Biochemist: The target is small ribosomal subunit protein bS6: MRKYEMMVIIDPELKEEEIKNNIEKLKGIINKNEKGKIESIDEWGKRELAYEIKRKREGYYVIYYFESEPEILEDLKKELRLNKSFLRGLIVRR

The starting antibody Fv, numbered sequentially along each chain, is: VH: QITLKESGPTLVKPTQTLTLTCTVSGFDLKISIIHWIRQPPGKALEWLGVIITKEDFAYNAAFMSRLTITKDNSKNQVVLTMNNMDPVDTATYYCARYAIVVFALDYWGQGTLVTVSS VL: DIQMTQSPSSLSASVGDRVTITCKASQDIDDNLAWYQQKPGKAPKLLIYDASNRATGVPDRFSGSGYGTDFTFTISSLQPEDIATYFCQQLESYPFTFGQGTKLEIK

Computed backbone of the complex, before any changes:
Amino acid sequence: MRKYEMMVIIDPELKEEEIKNNIEKLKGIINKNEKGKIESIDEWGKRELAYEIKRKREGYYVIYYFESEPEILEDLKKELRLNKSFLRGLIVRR
Amino acid sequence: QITLKESGPTLVKPTQTLTLTCTVSGFDLKISIIHWIRQPPGKALEWLGVIITKEDFAYNAAFMSRLTITKDNSKNQVVLTMNNMDPVDTATYYCARYAIVVFALDYWGQGTLVTVSS
Amino acid sequence: DIQMTQSPSSLSASVGDRVTITCKASQDIDDNLAWYQQKPGKAPKLLIYDASNRATGVPDRFSGSGYGTDFTFTISSLQPEDIATYFCQQLESYPFTFGQGTKLEIK
């Protein structure tokens, strides 16, 4: 397994339960079939964006630190692309 | 106004330890990501490392044995320490903020030249 | 490590000219590429992020394009204040490596 960081910005206008559910959804993908492991998650919370994204001026920031097999990255990228609750997402290889 | 400023010695002798301080203002360091980059005279920029939180950081493998980056949120400071300096480490050293919203270094310090010589 | 090969290393052009600078990545970095301008004695300045998006306050004459391994930075009509060194950086994986830089001169 390799180490990764995933930085995401979630729609801040979602209800708190919906934000929590989206955080857990990405955790579930990372932990799928024991092919990944969460090391830690930093919720930086709602903050103002330096640039407007999809007409939003704020975002809910979360940073995941994890290890996984490479195939987990494709599942994460698909979720980030298809789920409109995520305004921005990037996976960096350590 | 967002600013970063590097400070520390401008002359270091071979084998000594370099300590540089990046002092930031205009943004909350606690929820910010800071990179260190250097540029030897006439050469390409070299990425040294990143600090995200006090516990989460990464270093360029080429420097990792002698590099430490720490973050003091209460002082608005990020500190670079590099052991066992050599003349080839002569460079301008920069700290820069990494903005998640653009995935890039959106603000840089003006840099500080460190010369390593006898 | 991902190697970034930037070309040309230096370039001389006249005011009003179209200027093109390229970066090639040694492996696929999607669009995780930034372009910076550094004027003599000054801090670097972000111009382009995600290969093609202008940062806030950057004039329209600056643009970027590319995806994967081949990237292009363009100044559509060179101005006297554009004298600088320009460099790219990949932000796909650590270490976040830079191109060697392109020194741009007028005339």
């Amino acid at each position: 397994m390799r180490k990764y960081e995933m930085m995401v910005i979630i729609d801040p206008e979602l209800k708190e339960e919906e934000i929590k559910n989206n955080i857990e959804k990405l955790k579930g993908i990372i932990n799928k079939n024991e092919k990944g492991k969460i090391e830690s998650i930093d919720e930086w919370g709602k903050r103002e964006l330096a640039y407007e994204i999809k007409r939003k001026r704020e975002g809910y920031y979360v940073i995941y630190y994890f290890e996984s097999e490479p195939e987990i990255l494709e599942d994460l990228k698909k979720e980030l692309r298809l789920n409109k609750s995520f305004l921005r997402g990037l996976i960096v290889r350590r | 106004q967002i600013t970063l400023k590097e400070s520390g010695p401008t002359l270091v002798k071979p084998t000594q330890t370099l300590t540089l301080t990046c002092t930031v203002s205009g943004f909350d360091l606690k929820i910010s990501i800071i990179h260190w980059i250097r540029q030897p005279p006439g050469k390409a920029l070299e990425w040294l490392g990143v600090i995200i939180t006090k516990e989460d950081f990464a270093y360029n493998a080429a420097f990792m044995s002698r590099l430490t980056i720490t973050k003091d949120n209460s002082k608005n400071q990020v500190v670079l320490t590099m052991n066992n300096m050599d003349p080839v480490d002569t460079a301008t050293y920069y700290c820069a903020r990494y903005a998640i919203v653009v995935f890039a270094l959106d603000y840089w310090g003006q840099g500080t030249l460190v010369t390593v010589s006898s | 490590d991902i190697q970034m090969t930037q070309s040309p290393s230096s370039l001389s052009a006249s005011v009003g000219d179209r200027v093109t600078i390229t970066c090639k990545a040694s492996q696929d970095i999607d669009d995780n590429l930034a372009w910076y301008q550094q004027k003599p004695g000054k801090a670097p300045k972000l111009l382009i992020y995600d290969a093609s998006n202008r940062a806030t306050g950057v004039p329209d004459r600056f643009s970027g394009s590319g995806y994967g391994t081949d990237f292009t930075f363009t100044i559509s009509s060179l101005q006297p204040e554009d004298i600088a060194t320009y460099f790219c950086q990949q932000l796909e994986s650590y270490p976040f490596t830079f191109g060697q830089g392109t020194k741009l001169e007028i005339k």

Structural biologist: All structures and outcomes here are computed predictions, and none is confirmed by experiment.

Biochemist: What does VH Asp56Asn, in CDR-H2, do to the starting design?

Structural biologist: The modelled interface improves greatly, and this mutant becomes the reference. The aspartate sits near target Asp42, another negative charge. Asparagine hydrogen-bonds to that residue and still rests against target Tyr65. Replacing repulsion with a bond probably explains the gain, although VH Ile100 loses contact with target Trp44.

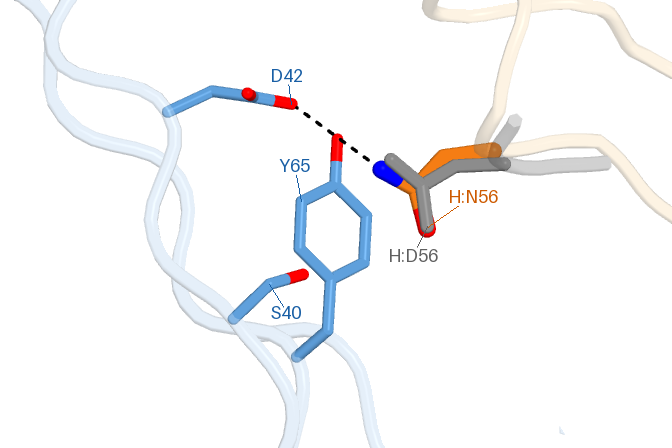
VH Asp56Asn, with the old side chain gray, the new one orange, and target Ser40, Asp42 and Tyr65 blue. In every panel, a dashed line is a polar contact in that particular model; the description keeps to bonds found in a majority of the models.

Biochemist: And VH Asn56Val, at the same position?

Structural biologist: It ranks far worse, so asparagine stays. Valine's side chain cannot hydrogen-bond to target Asp42, which may matter, but the model cannot place this mutant reliably.

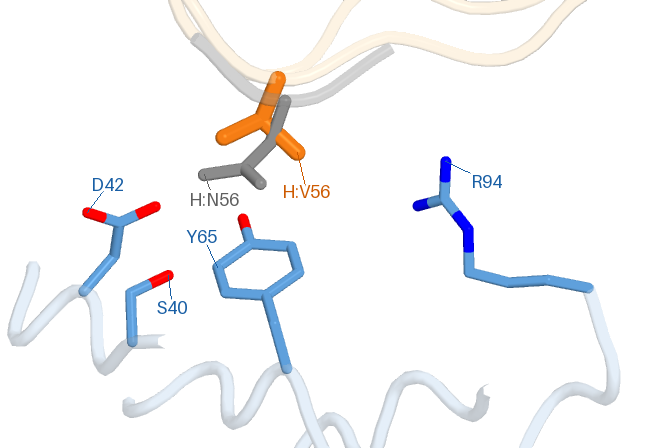
VH Asn56Val laid onto the earlier design's pose, near target Asp42 and Tyr65.

Biochemist: What about VH Ile52Asp together with VL Ser93Glu?

Structural biologist: By the model, that mutant is far less likely to bind. In the reference, VH Ile52 lies against target Trp44 and Tyr65, while VL Ser93 grazes target Val92 and Arg93. A charge may suit that aromatic patch poorly, but the new pose is uncertain and neither substitution can be blamed alone.

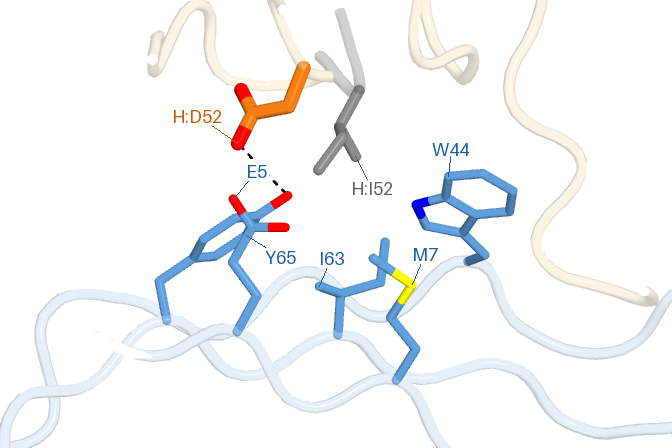
VH Ile52Asp beside target Met7, Trp44 and Tyr65.

Biochemist: How does VH Ser32Arg fare in CDR-H1?

Structural biologist: The modelled interface deteriorates sharply. Serine only brushes target Trp44. There may be no room for a long, charged side chain, though no dependable structure emerges to show this.

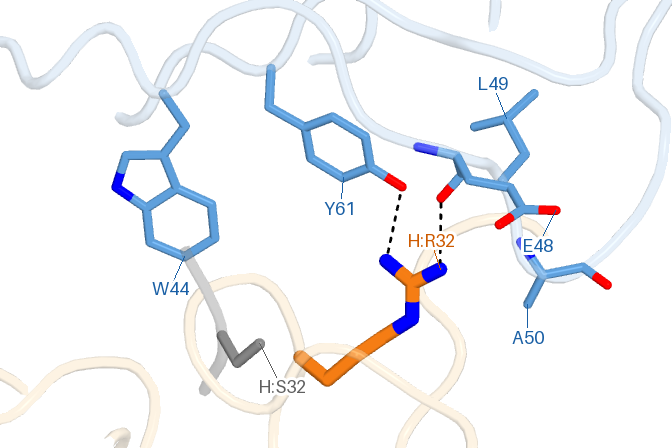
VH Ser32Arg near target Trp44, Leu49 and Tyr61.

Biochemist: And VH Ala99Asp, in CDR-H3?

Structural biologist: It ranks better and becomes the reference. Alanine has no consistent partner, whereas aspartate reaches target Tyr51. That contact may outweigh the packing lost between VH Ile100 and target Ile63, and between VH Val101 and target Ile9.

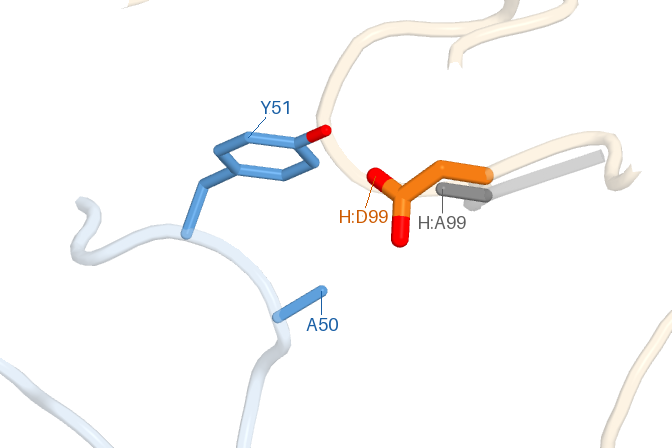
VH Ala99Asp beside target Ala50 and Tyr51.

Biochemist: What happens with VH Thr53Ala, in CDR-H2?

Structural biologist: The modelled interface deteriorates, so threonine stays. It leans on target Trp44, while alanine merely skims target Asp42. The lost packing seems to matter more than a hydrogen bond gained between VL Ser93 and target Arg93.

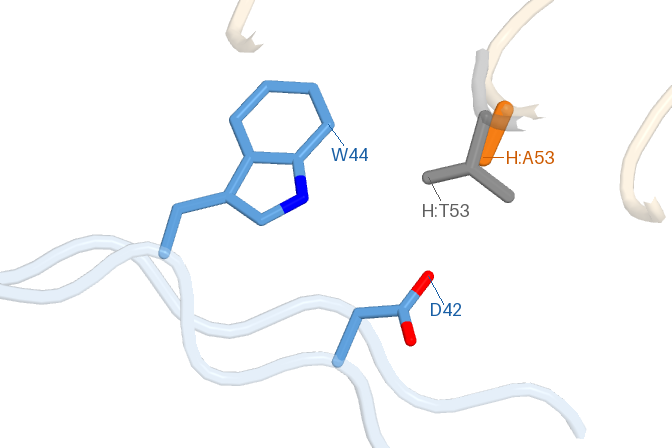
VH Thr53Ala with target Asp42 and Trp44.

Biochemist: What about VH Asp106Trp, in CDR-H3?

Structural biologist: This mutant ranks worse. Aspartate both touches and hydrogen-bonds to target Tyr51, and tryptophan keeps only the packing. VH Asp99 also loses that tyrosine, and VH Thr53 loses target Trp44, suggesting that the bulky ring unsettles the wider fit.

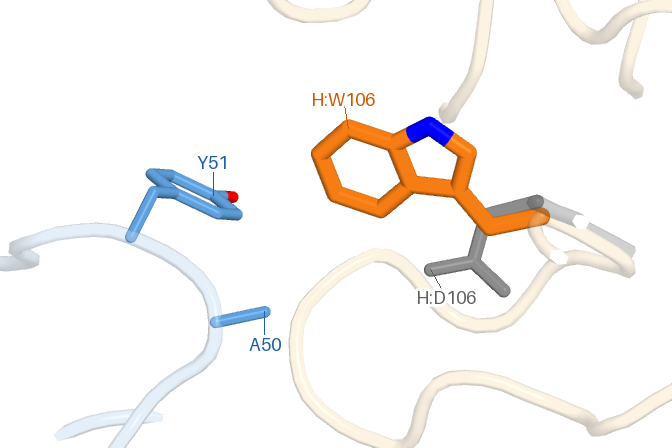
VH Asp106Trp near target Ala50 and Tyr51.

Biochemist: And VH Ala58Gln, in CDR-H2?

Structural biologist: The ranking hardly moves, and the reference stands. Either residue makes only glancing contact with target Arg94. The backbone hydrogen bond from VH Phe57 to that arginine disappears at no evident cost.

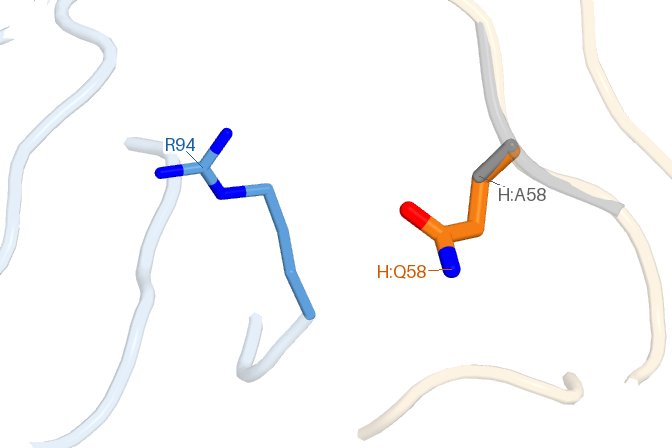
VH Ala58Gln beside target Arg94.

Biochemist: What does VH Ile31Tyr do in CDR-H1?

Structural biologist: It makes binding more likely, by the model, and is carried forward. Both residues lie against target Trp44 and Arg47, so the partners alone do not explain the gain. An aromatic ring may fit the flat indole and guanidinium groups better.

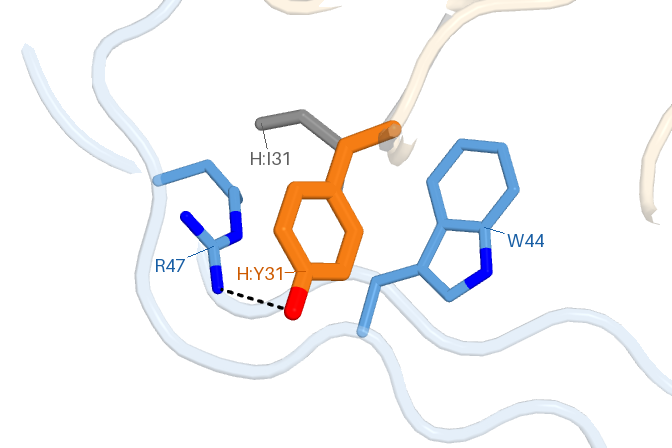
VH Ile31Tyr with target Trp44 and Arg47.

Biochemist: How about VH Phe103Asn with VL Ala55Leu?

Structural biologist: The modelled interface improves, and both enter the reference. In CDR-H3, phenylalanine covers target Arg88, Gly89 and Leu90, while asparagine keeps only Leu90. In CDR-L2, leucine reaches target Tyr51, where alanine has no stable contact.

Elsewhere, VH Ile100 gains a backbone hydrogen bond to target Arg88, and target Arg93 gains a hydrogen bond from VL Gln27 and packing from VL Ser93. VH Val101 loses target Leu49. Because the substitutions come together, neither can take the credit alone.

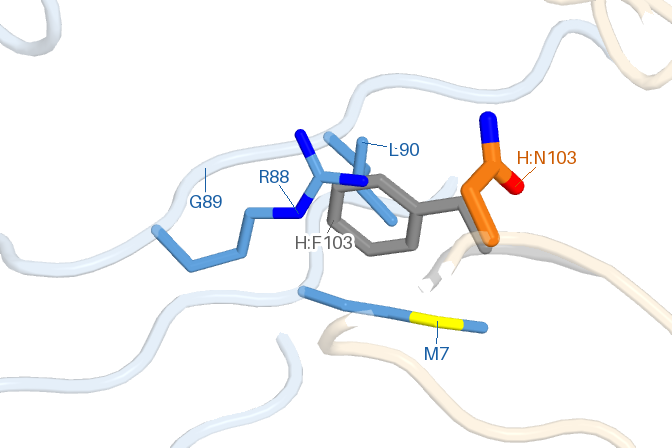
VH Phe103Asn near target Arg88, Gly89 and Leu90.

Biochemist: And VL Phe96Met, in CDR-L3?

Structural biologist: It ranks about level, so phenylalanine stays. Both side chains sit against target Val92, which apparently accepts either hydrophobic partner.

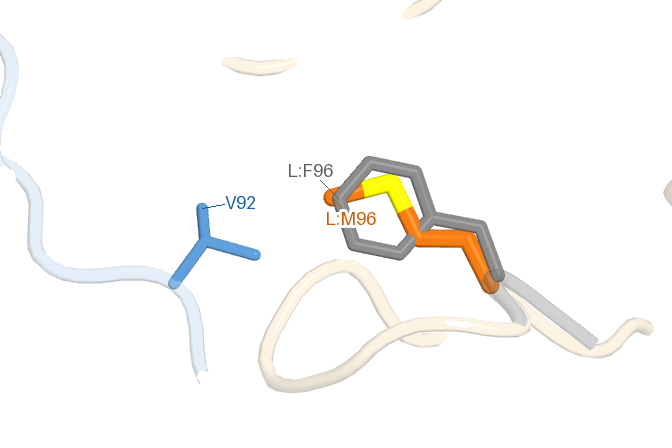
VL Phe96Met beside target Val92.

Biochemist: What comes of VH Val102Lys, in CDR-H3?

Structural biologist: Binding becomes less likely, by the model. Valine rests on target Tyr51, whereas lysine only grazes target Ala50 and Arg88. VH Asp99 and VH Asp106 also lose their hold on the tyrosine, so the cost probably reflects disruption of that whole cluster.

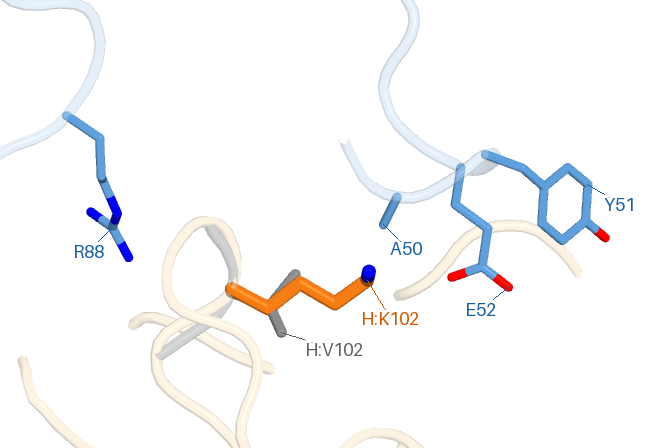
VH Val102Lys with target Ala50, Tyr51 and Arg88.

Biochemist: And VH Ile100Met, in the same loop?

Structural biologist: The modelled interface holds about steady, and the reference is unchanged. Methionine trades target Ile9 for Trp44, while keeping target Met7 and Tyr61 and the backbone hydrogen bond to target Arg88. It looks like an even exchange of hydrophobic contacts.

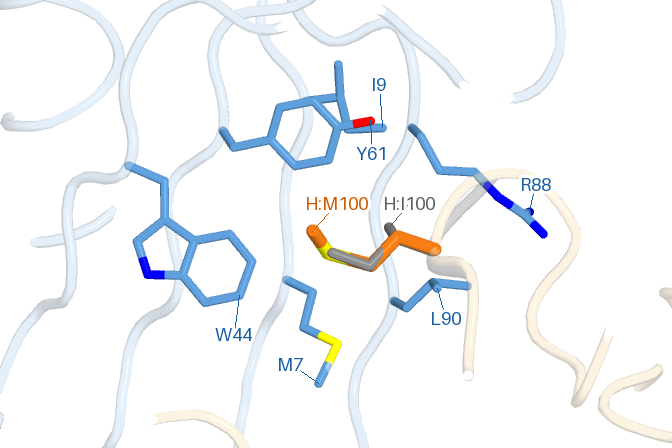
VH Ile100Met among target Met7, Ile9, Trp44 and Tyr61.

Biochemist: What about VH Val102Met?

Structural biologist: It ranks much the same, and valine stays. Methionine preserves the contact with target Tyr51 that lysine loses, suggesting that nonpolar packing matters more here than exact shape.

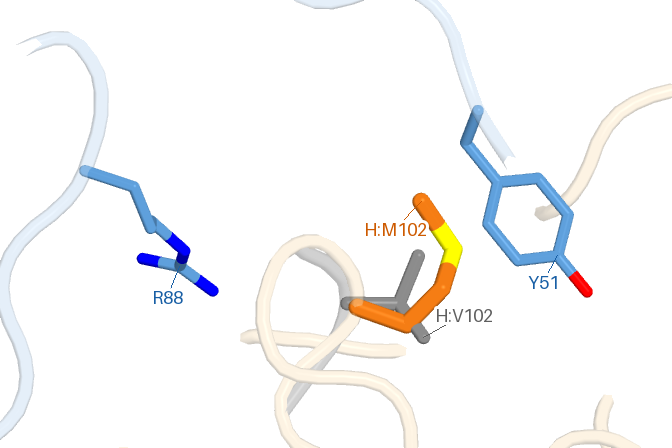
VH Val102Met near target Tyr51 and Arg88.

Biochemist: How does VH Lys30Leu fare in CDR-H1?

Structural biologist: By the model, it is about as likely to bind, and it is not kept. Lysine scarcely reaches target Trp44 and leucine has no regular partner, so the position seems peripheral.

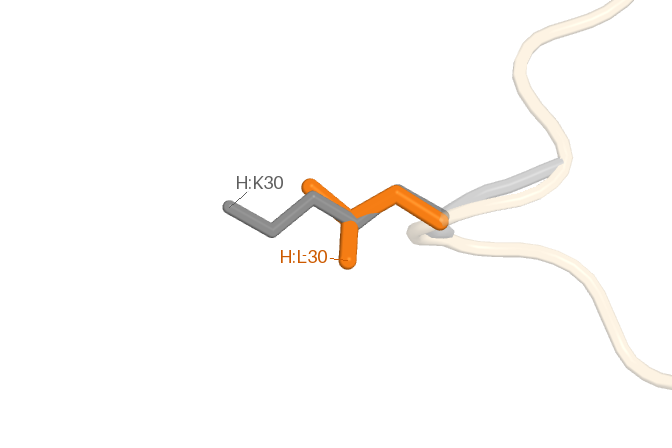
VH Lys30Leu, with no target residue close enough to be drawn.

Biochemist: And VH Val101Asp combined with VH Asn103Phe?

Structural biologist: The pair ranks far worse and is dropped. Valine lies against target Tyr51 and Ile53. Aspartate instead touches target Leu49 and hydrogen-bonds to target Tyr61 and the backbone of target Ala50 and Tyr51, keeping its backbone bond to target Arg88. Phenylalanine again covers target Arg88, Gly89 and Leu90.

VH Ile100 regains target Trp44 but loses its bond to target Arg88, and VL Gln27 loses its bond to target Arg93. Burying a charge may cost more than the new hydrogen bonds repay, but the returning phenylalanine could also contribute.

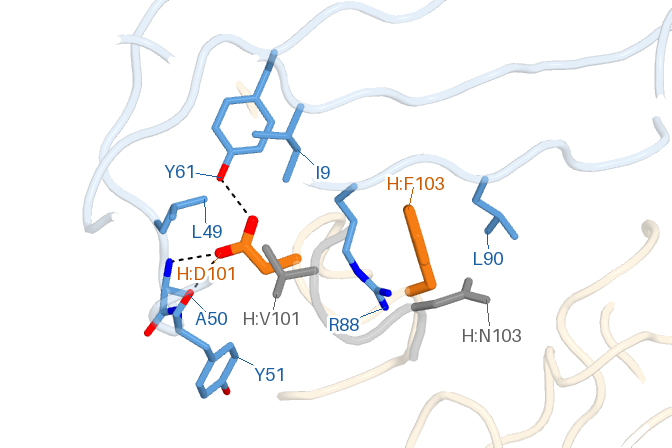
VH Val101Asp and VH Asn103Phe with target Leu49, Tyr51, Tyr61, Arg88 and Leu90.

Biochemist: What does VH Asn56Arg do?

Structural biologist: Its rank is essentially unchanged, so asparagine remains. Arginine keeps target Tyr65 and replaces the bond to target Asp42 with a salt bridge to target Glu39 and a hydrogen bond to target Ser40. These gains may be offset by the nearby positive charge of target Arg94 and by losses elsewhere: VH Phe57, VH Tyr98 and VL Gln27 let go of target Arg94, Met7 and Arg93, respectively.

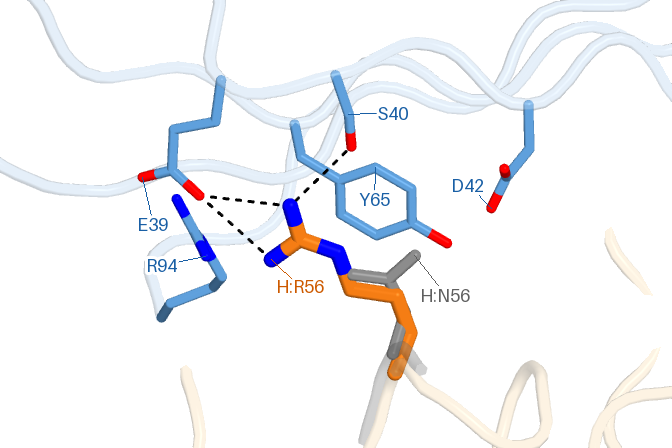
VH Asn56Arg near target Glu39, Ser40, Asp42, Tyr65 and Arg94.

Biochemist: Which design ranks best overall?

Structural biologist: The one carrying VH Ile31Tyr, Asp56Asn, Ala99Asp and Phe103Asn, with VL Ala55Leu. It ranks far better than the start, and its interface is predicted with confidence: VH: QITLKESGPTLVKPTQTLTLTCTVSGFDLKYSIIHWIRQPPGKALEWLGVIITKENFAYNAAFMSRLTITKDNSKNQVVLTMNNMDPVDTATYYCARYDIVVNALDYWGQGTLVTVSS VL: DIQMTQSPSSLSASVGDRVTITCKASQDIDDNLAWYQQKPGKAPKLLIYDASNRLTGVPDRFSGSGYGTDFTFTISSLQPEDIATYFCQQLESYPFTFGQGTKLEIK

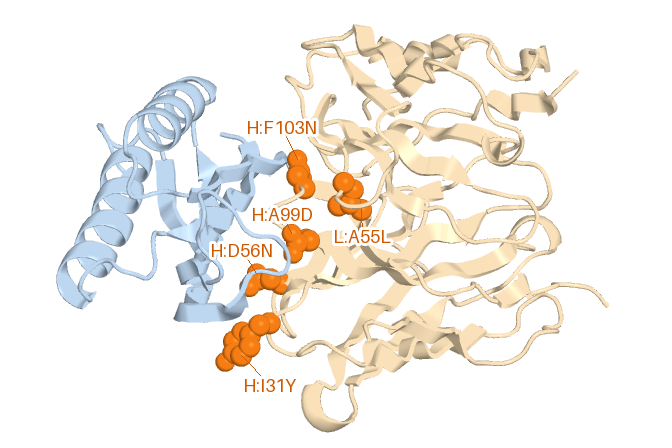
The whole final complex, with the target pale blue, the binder pale orange and side chains that differ from the start as orange spheres.

Biochemist: So what does this target want from a binder?

Structural biologist: The predictions favor hydrophobic or aromatic cover for target Trp44 and Met7, supplied by VH Tyr31, Ile33, Ile52, Tyr98 and Ile100, with help from VH Thr53. At VH 56, beside the target's acidic residues, they favor a hydrogen-bond donor such as asparagine or arginine.

Around target Tyr51, they favor nonpolar VH Val101 and valine or methionine at VH 102, together with VH Asp99 and Asp106. VL Leu55 joins this cluster, though its benefit is seen only alongside VH Asn103. The model also shows VL Glu92 and Tyr94 pairing with the backbone of target Arg93, and salt bridges from VL Asp30 and Asp50 to target Lys77 and Arg88, respectively, but no substitution tests these.

The predictions disfavor aspartate or valine at VH 56, arginine at VH 32, alanine at VH 53, lysine at VH 102 and tryptophan at VH 106. Aspartate at the hydrophobic VH 52 and VH 101 positions also looks risky, although that evidence comes only from paired substitutions.